Interviewer: The target is a DUF3016 domain-containing protein from Alteromonadaceae: MKTLLAIMTLSALTVGGLAQASAEAEITWHEPENYTDIRAANESRSKFRERTTKQLQEYIVELSESLPEGYKLMMTVRDLDLAGQVWPGSFVGLHSASDVRLIKRIDIPRMTFDYQLLDDQGQTLKQEENVKLKDMSFQDRHNPFFDSEVLRYEKNMLKQWFTDTFGEYQVKDKE

The starting minibinder is: GLEELRRRASRVARRMNARVLSLKRDEDEGSYLVILRDRVEGDPIIIIFYVKRAEDVPEDVRLAILLAAYVRRLEQQ

In silico complex, binder last:
């Protein structure tokens, strides 16, 4: 019993500490088939939407790890306009009928959502409805994501918004 | 496969004076993701597309990109 207790206590402290070290995030993607631009270049539209929303959701969860334990970020995403535009593949010499995403300086990323940040007692610390993000300088300002990442511009836009909005609550960046 | 795609994409990029940023297999599909960076009149253009085979990478991608940019400019007027 003492040996089992010691093992469970060490494992629980290690796992429990890591599991309780950050906030939760809960994202609802409202009717993503109707978003302004979440368009696939050469795969199923539904599969691309699922992959894109999953990757962005995972990144928002990662951002939320900088918030105190027990906090909860709730978001409802109502629109996404990915950086760039999808063009017919024939315009760029792709004869297989595949499309291409061209990202030019004027093709800024945009996102519309509601959010609510709750503290560890369930009290609302901050909330806004119909937040309309746009990154007018997305190709000029510092971007920490590799050039090979498809969603680097959207992730950087979310990172900036998160820091600007919740910076006063962030724990890990203050140390 | 991916090695032949890399050779083809690199050849196209050198003809365009562009940079290959990514070549990788899509984990769910039998296609390859290609990401290039080129410049038109000093402005960067990121080009993201998928191909099933290396020979599907067009030889004159720069001309196609310039035409696409021109068409888009006309559509915005």
């Amino acid at each position: 019993m003492k040996t089992l207790l010691a093992i469970m206590t060490l494992s629980a402290l290690t796992v429990g500490g890591l599991a309780q070290a950050s906030a939760e995030a809960e994202i609802t993607w409202h009717e993503p088939e109707n978003y302004t631009d979440i368009r696939a270049a050469n795969e199923s539209r539904s599969k691309f939407r699922e992959r894109t929303t999953k990757q962005l959701q995972e990144y928002i969860v990662e951002l939320s790890e900088s918030l105190p334990e027990g906090y909860k970020l709730m978001m409802t995403v109502r629109d996404l306009d990915l950086a760039g535009q999808v063009w017919p593949g024939s315009f760029v010499g792709l004869h297989s009928a595949s499309d291409v995403r061209l990202i030019k300086r004027i093709d800024i990323p945009r996102m519309t959502f509601d959010y609510q940040l709750l503290d560890d007692q369930g009290q609302t610390l901050k909330q806004e409805e119909n937040v309309k993000l746009k990154d007018m300088s997305f190709q000029d300002r510092h971007n920490p994501f590799f050039d090979s990442e498809v969603l680097r511009y959207e992730k950087n836009m979310l990172k900036q918004w998160f820091t600007d909005t919740f910076g006063e609550y962030q724990v890990k960046d203050k140390e | 496969g991916l090695e032949e795609l890399r050779r083809r994409a690199s050849r196209v990029a050198r003809r365009m004076n562009a940079r290959v940023l990514s070549l990788k297999r899509d984990e769910d599909e039998g296609s390859y993701l290609v990401i290039l960076r080129d410049r038109v009149e000093g402005d960067p253009i990121i080009i993201i597309f998928y191909v099933k085979r290396a020979e599907d990478v067009p030889e004159d991608v720069r001309l196609a990109i310039l035409l696409a940019a021109y068409v888009r400019r006309l559509e915005q007027q």

Everything said here about structures and binding outcomes is computed, not measured.

How does the binder mutation Glu27Met fare?

Designer: Glu27 sits in a loop with no lasting target contact. The design scores below the parent sequence, the best so far, so the mutation is dropped. Methionine finds no partner either. Binder Leu67 gains contact with target Val92, but binder Arg72 loses target Gln85 and its salt bridge to Asp107, so the cost may be indirect.

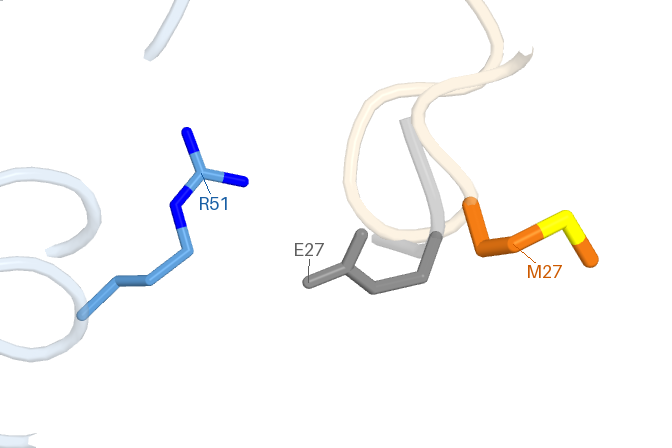
Glu27Met near target Arg51, with the old side chain gray, the new one orange and target residues blue. Each close-up shows one of several predicted models, with close polar atoms joined by dashes; only those that persist from model to model count as bonds in the text.

Interviewer: What about Ile45Gln+Ile47Phe?

Designer: Loop residue Ile45 rests against target Lys104, and Ile47, on the third strand, against target Leu102. The pair scores about level with the parent sequence, which stays. Both contacts persist, while Gln45 adds target Leu102 and Phe47 adds target Val100. Losses elsewhere, including binder Tyr50 leaving target Ala41 and Asn42, may offset the gains.

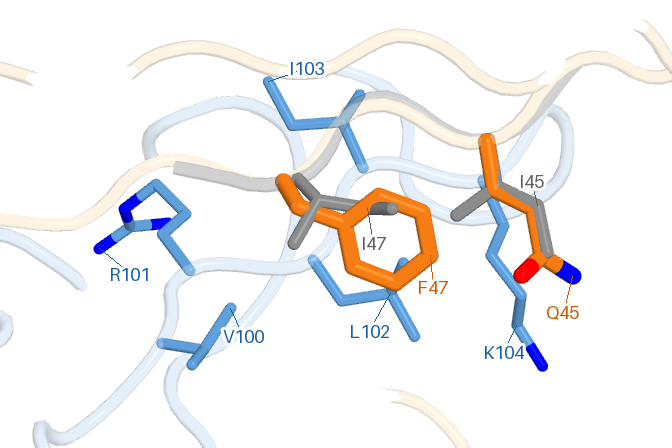
Ile45Gln+Ile47Phe beside target residues Val100 through Lys104.

Interviewer: And Ile46Tyr, between those two?

Designer: Ile46 pairs with target Ile103 through a backbone hydrogen bond and also packs against it. With tyrosine, the design scores below the parent sequence. Both interactions survive, but binder Asp26 loses its salt bridge to target Arg51. The larger ring may nudge the binder enough to disturb that pair.

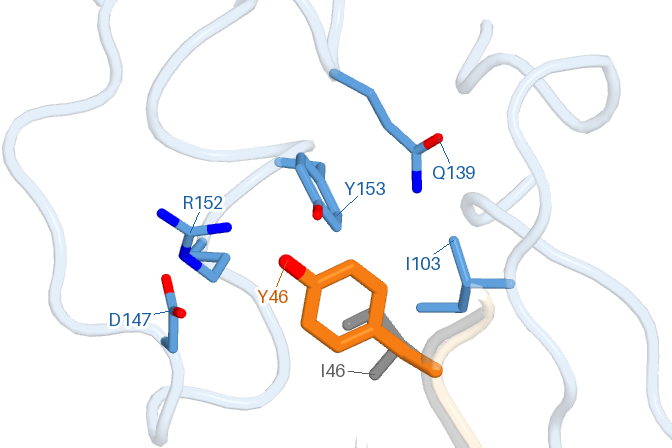
Ile46Tyr among target Ile103, Gln139, Asp147, Arg152 and Tyr153.

Interviewer: What happens with Tyr50Met?

Designer: Tyr50, further along the third strand, lies against target Ala41 and Asn42. This design scores below the parent sequence. Met50 contacts and makes a backbone hydrogen bond to target Asn42 but gives up Ala41, and the binder's second helix loses contacts too. A flexible chain probably supports this spot less well than a broad ring.

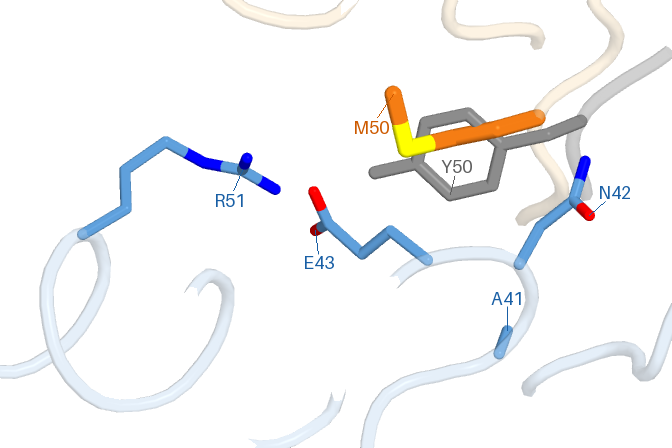
Tyr50Met with target Ala41, Asn42, Glu43 and Arg51.

Interviewer: How about Lys24His+Asp43Ala?

Designer: Lys24, on the first strand, grazes target Ser148, while loop residue Asp43 forms a salt bridge with target Arg105. Together the mutations score below the parent sequence. Neither new residue holds a target contact. The lost charge pair is a plausible cause, though neither mutation appears alone.

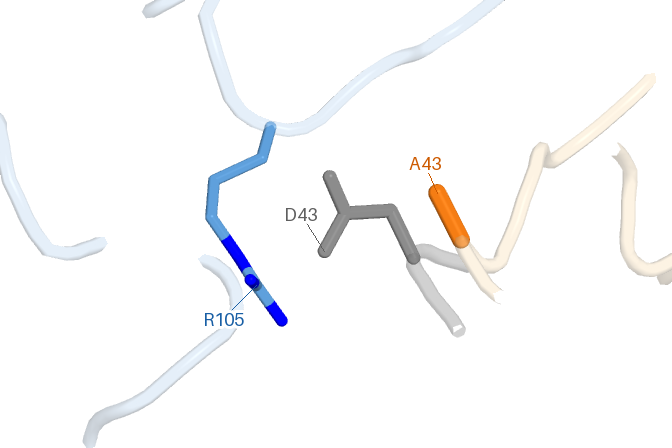
Asp43Ala beside target Arg105.

Interviewer: What does Ala68Trp do?

Designer: Ala68, in the second helix, touches target Trp87. The design scores much the same as the parent sequence and is not kept. Despite its size, the new tryptophan makes no consistent target contact, so its extra hydrophobic surface seems to go unused.

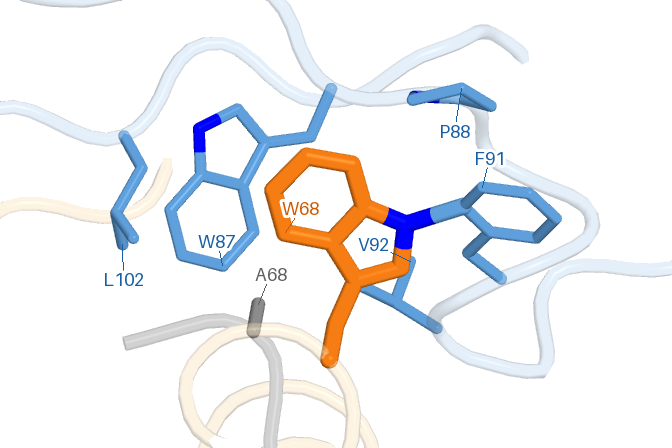
Ala68Trp with target Trp87, Pro88, Phe91, Val92 and Leu102.

Interviewer: And Ile45Arg?

Designer: This replaces the loop isoleucine lying against target Lys104. It scores far below the parent sequence, and the prediction cannot place the binder reliably, so there are no new contacts to read. Since neutral glutamine is tolerated here alongside Ile47Phe, I suspect the positive charge beside the target's lysine more than polarity itself.

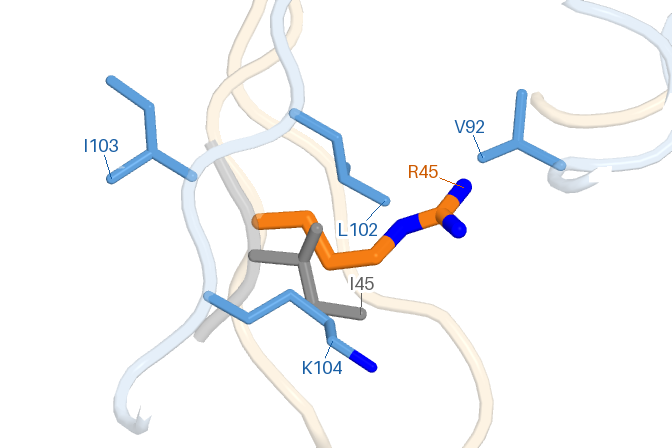
Ile45Arg with target Val92, Leu102, Ile103 and Lys104.

Interviewer: Where does Asp28Gln land?

Designer: Asp28 is a loop residue that only brushes target Lys47. The design scores roughly even with the parent sequence, which is retained. Gln28 brushes target Arg51 instead, and trading one marginal contact for another apparently matters little.

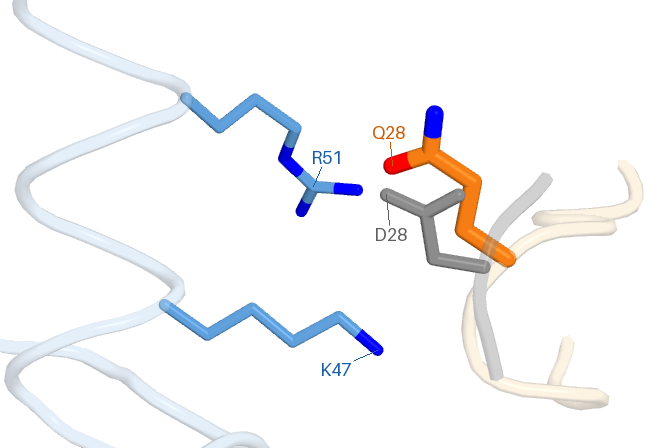
Asp28Gln near target Lys47 and Arg51.

Interviewer: What about Ile35Val?

Designer: Ile35, on the second strand, sits against target Ser148. Valine scores above the parent sequence and is carried forward. Shorter by one carbon, it has no persistent target contact, while binder Arg72 gains one with target Lys104. Valine still suits a strand and may let the surfaces settle together, but the contacts do not clearly explain the gain.

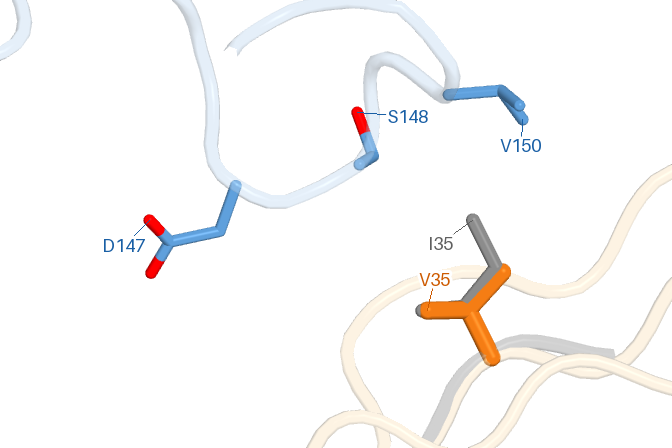
Ile35Val with target Asp147, Ser148 and Val150.

Interviewer: How does Glu29Ala+Ile48Gln compare?

Designer: Loop residue Glu29 touches target Glu43 and forms a salt bridge with target Lys47. Ile48, on the third strand, pairs backbone to backbone with target Arg101. The combination scores below the new parent sequence. Gln48 keeps that pairing and adds a hydrogen bond to target Arg152, but Ala29 merely skims target Asn42. Losing the salt bridge may outweigh the new bond, although either mutation could be responsible.

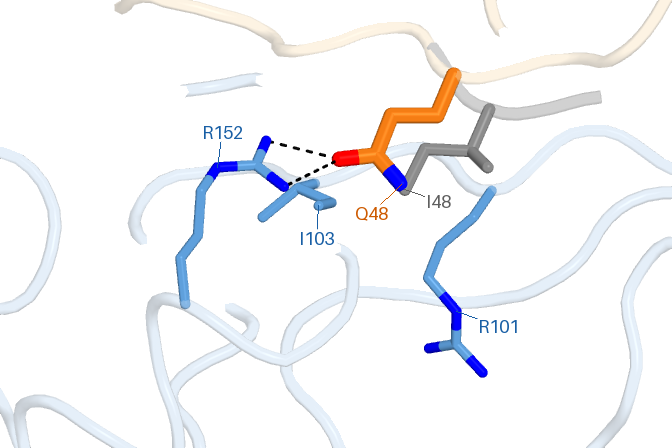
Ile48Gln with target Arg101, Ile103 and Arg152.

Interviewer: And Ile47Arg?

Designer: Ile47 is the strand residue against target Leu102. With arginine, the design scores far below the parent sequence, and no trustworthy binding arrangement emerges. Isoleucine and, in the earlier pair, phenylalanine both fit, which suggests this hydrophobic patch accepts extra bulk but cannot compensate for burying a charge.

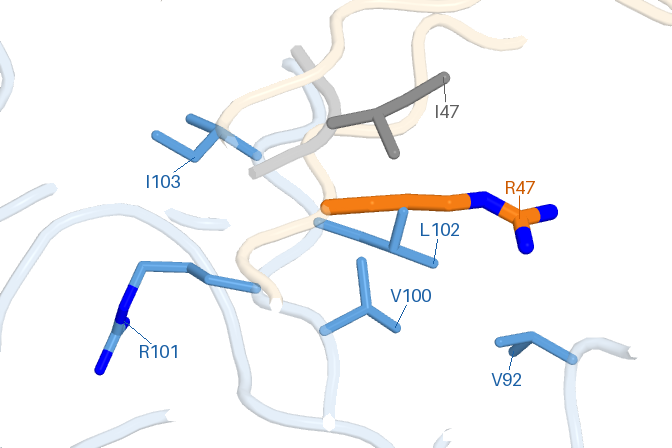
Ile47Arg laid onto the earlier design's pose, with target Val92 and Val100 through Ile103.

Interviewer: What comes of Glu41Asp+Val61Ile?

Designer: Neither Glu41, in a loop, nor Val61, in the second helix, steadily engages the target. The design scores on a par with the parent sequence and is set aside. The replacements do not engage it either, so these conservative changes probably have little to act on.

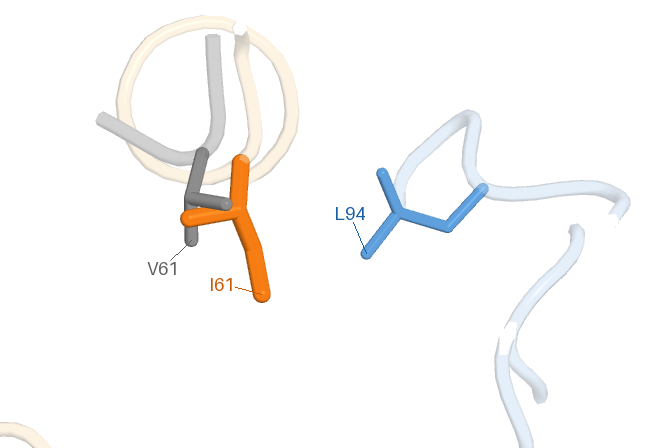
Val61Ile near target Leu94.

Interviewer: What about Phe49Lys?

Designer: Phe49, on the third strand, nestles against target Leu94 and Val100. This design scores far above the parent sequence and takes its place. Lys49 keeps both contacts and adds a hydrogen bond to target Ser98. The binder also shifts: its Leu63 meets target Val92 and Leu94 as its Pro58 and Ala64 leave that patch, and its Ile45 reaches target Leu102. Lysine probably suits this boundary because its carbon chain can cover hydrophobic residues while its amino tip reaches a polar loop. The repositioning may contribute too.

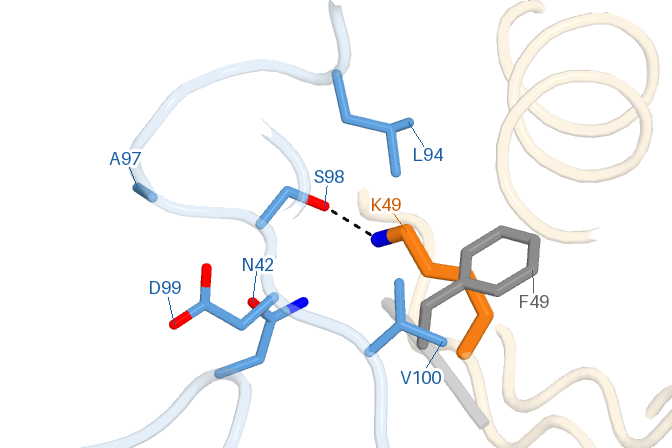
Phe49Lys with target residues including Leu94, Ser98, Asp99 and Val100.

Interviewer: How does Pro44Ile do?

Designer: Pro44, in the loop before the third strand, lightly touches target Ile103 and Gln139. Isoleucine scores far below the parent sequence. The binder moves, with its Ile44 taking target Leu102 and its Ile45 sliding to target Ile103, and the salt bridge from binder Asp26 to target Arg51 breaks. Proline's restricted backbone may keep the neighboring strand aligned.

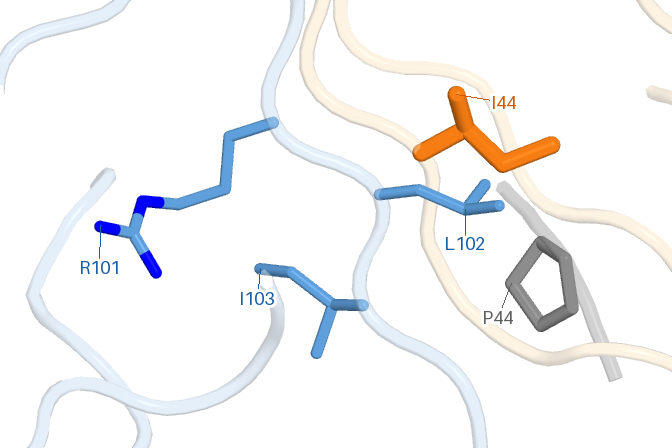
Pro44Ile, with the old binder laid onto the new pose, beside target Arg101, Leu102 and Ile103.

Interviewer: And Glu59Ala?

Designer: Glu59, in the second helix, has no regular partner on the target. The design scores about equal to the parent sequence, which stands. Alanine has no partner either, so the charge seems dispensable, even though binder Lys49 loses touch with target Leu94.

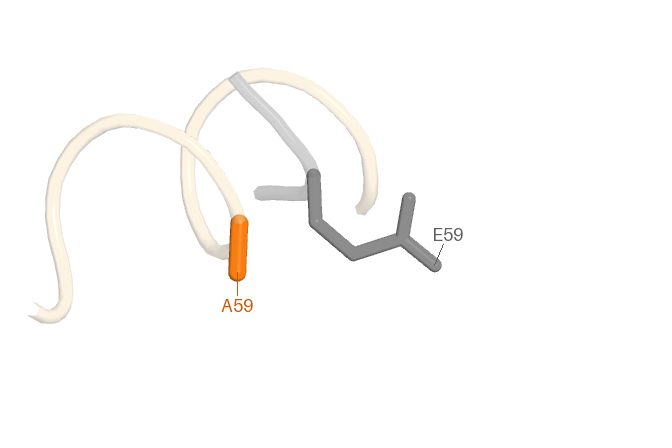
Glu59Ala, with no target residue close enough to be drawn.

Interviewer: What happens with Leu67His?

Designer: In the current parent sequence, this helix residue contacts target Trp87, Phe91, Val92, Val100 and Leu102. Histidine scores about level with it and is not adopted. Of those target residues, it retains only Val92 and Val100. New contacts elsewhere, including a hydrogen bond from binder Lys49 to the backbone of target Ser98, may compensate.

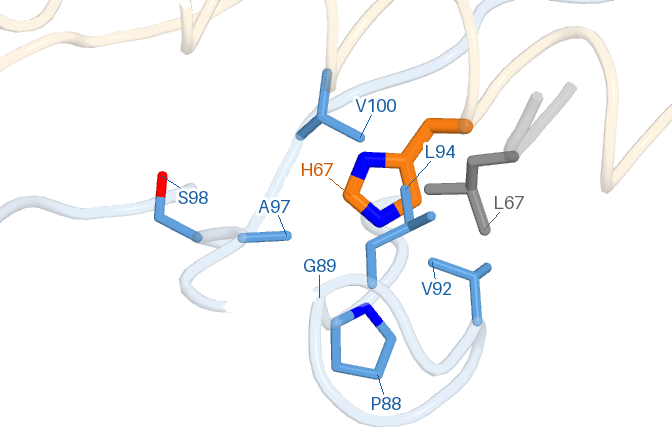
Leu67His with target residues including Val92, Leu94, Ser98 and Val100.

Interviewer: How about Ile48Arg+Asp60Thr?

Designer: Ile48 makes its backbone bond to target Arg101 and now lies against both that residue and target Val150. Asp60, in the second helix, touches target Leu94. The pair scores above the parent sequence, and both mutations are kept. Arg48 preserves the strand pairing and the contact with target Val150, and adds a hydrogen bond to that valine's backbone. Thr60 stays on target Leu94. The new bond may outweigh the nearby positive charge of target Arg101, and threonine may suit a leucine neighbor better than aspartate does, but their contributions cannot be separated.

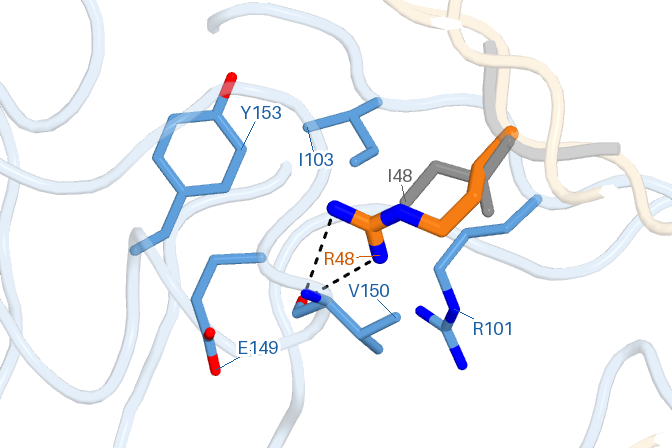
Ile48Arg with target Arg101, Ile103, Glu149, Val150 and Tyr153.

Interviewer: Which design is best overall?

Designer: The one carrying Ile35Val+Ile48Arg+Phe49Lys+Asp60Thr. It scores far above the starting sequence, and its interface is predicted with confidence.

Its sequence is: GLEELRRRASRVARRMNARVLSLKRDEDEGSYLVVLRDRVEGDPIIIRKYVKRAEDVPETVRLAILLAAYVRRLEQQ

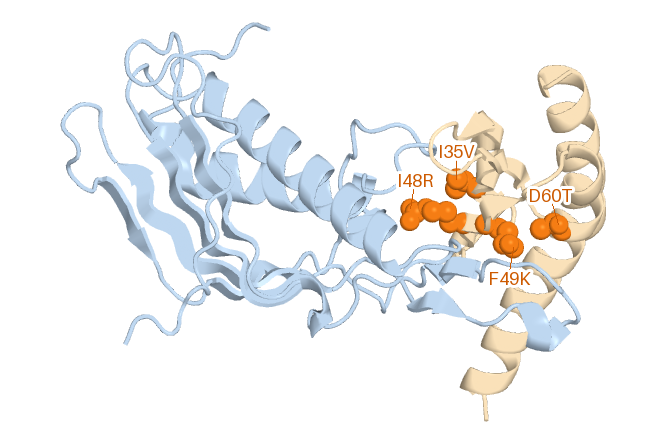
The whole final complex, with the target pale blue, the binder pale orange and side chains that differ from the start as orange spheres.

Interviewer: What does this target want from a binder?

Designer: The predictions favor a binder strand paired with the target's, through backbone bonds from binder positions 46 and 48 to target Ile103 and Arg101. On the binder, they favor proline at 44, an uncharged residue at 45, isoleucine over tyrosine at 46 and a hydrophobic side chain at 47. Long side chains that both pack and hydrogen bond suit the next two positions: lysine at 49, which in the final design reaches target Ser96 and Ser98, and arginine at 48, supported only together with threonine at 60.

Beside the strand, binder Leu63, Leu67, Tyr70, Val71 and Leu74 cover the hydrophobic patch around target Trp87, Phe91, Val92 and Leu94, although histidine is tolerated at 67. Binder Asp26 and Glu29 form salt bridges with target Arg51, binder Asp43 with target Arg105, and binder Glu75 with target Lys104. The predictions also prefer the smaller valine at binder position 35 and tyrosine over methionine at 50.

Above all, they disfavor arginine at binder position 45 or 47 and isoleucine in place of its Pro44. Removing the acids at 29 or 43 also looks unfavorable, though that evidence comes only from paired mutations.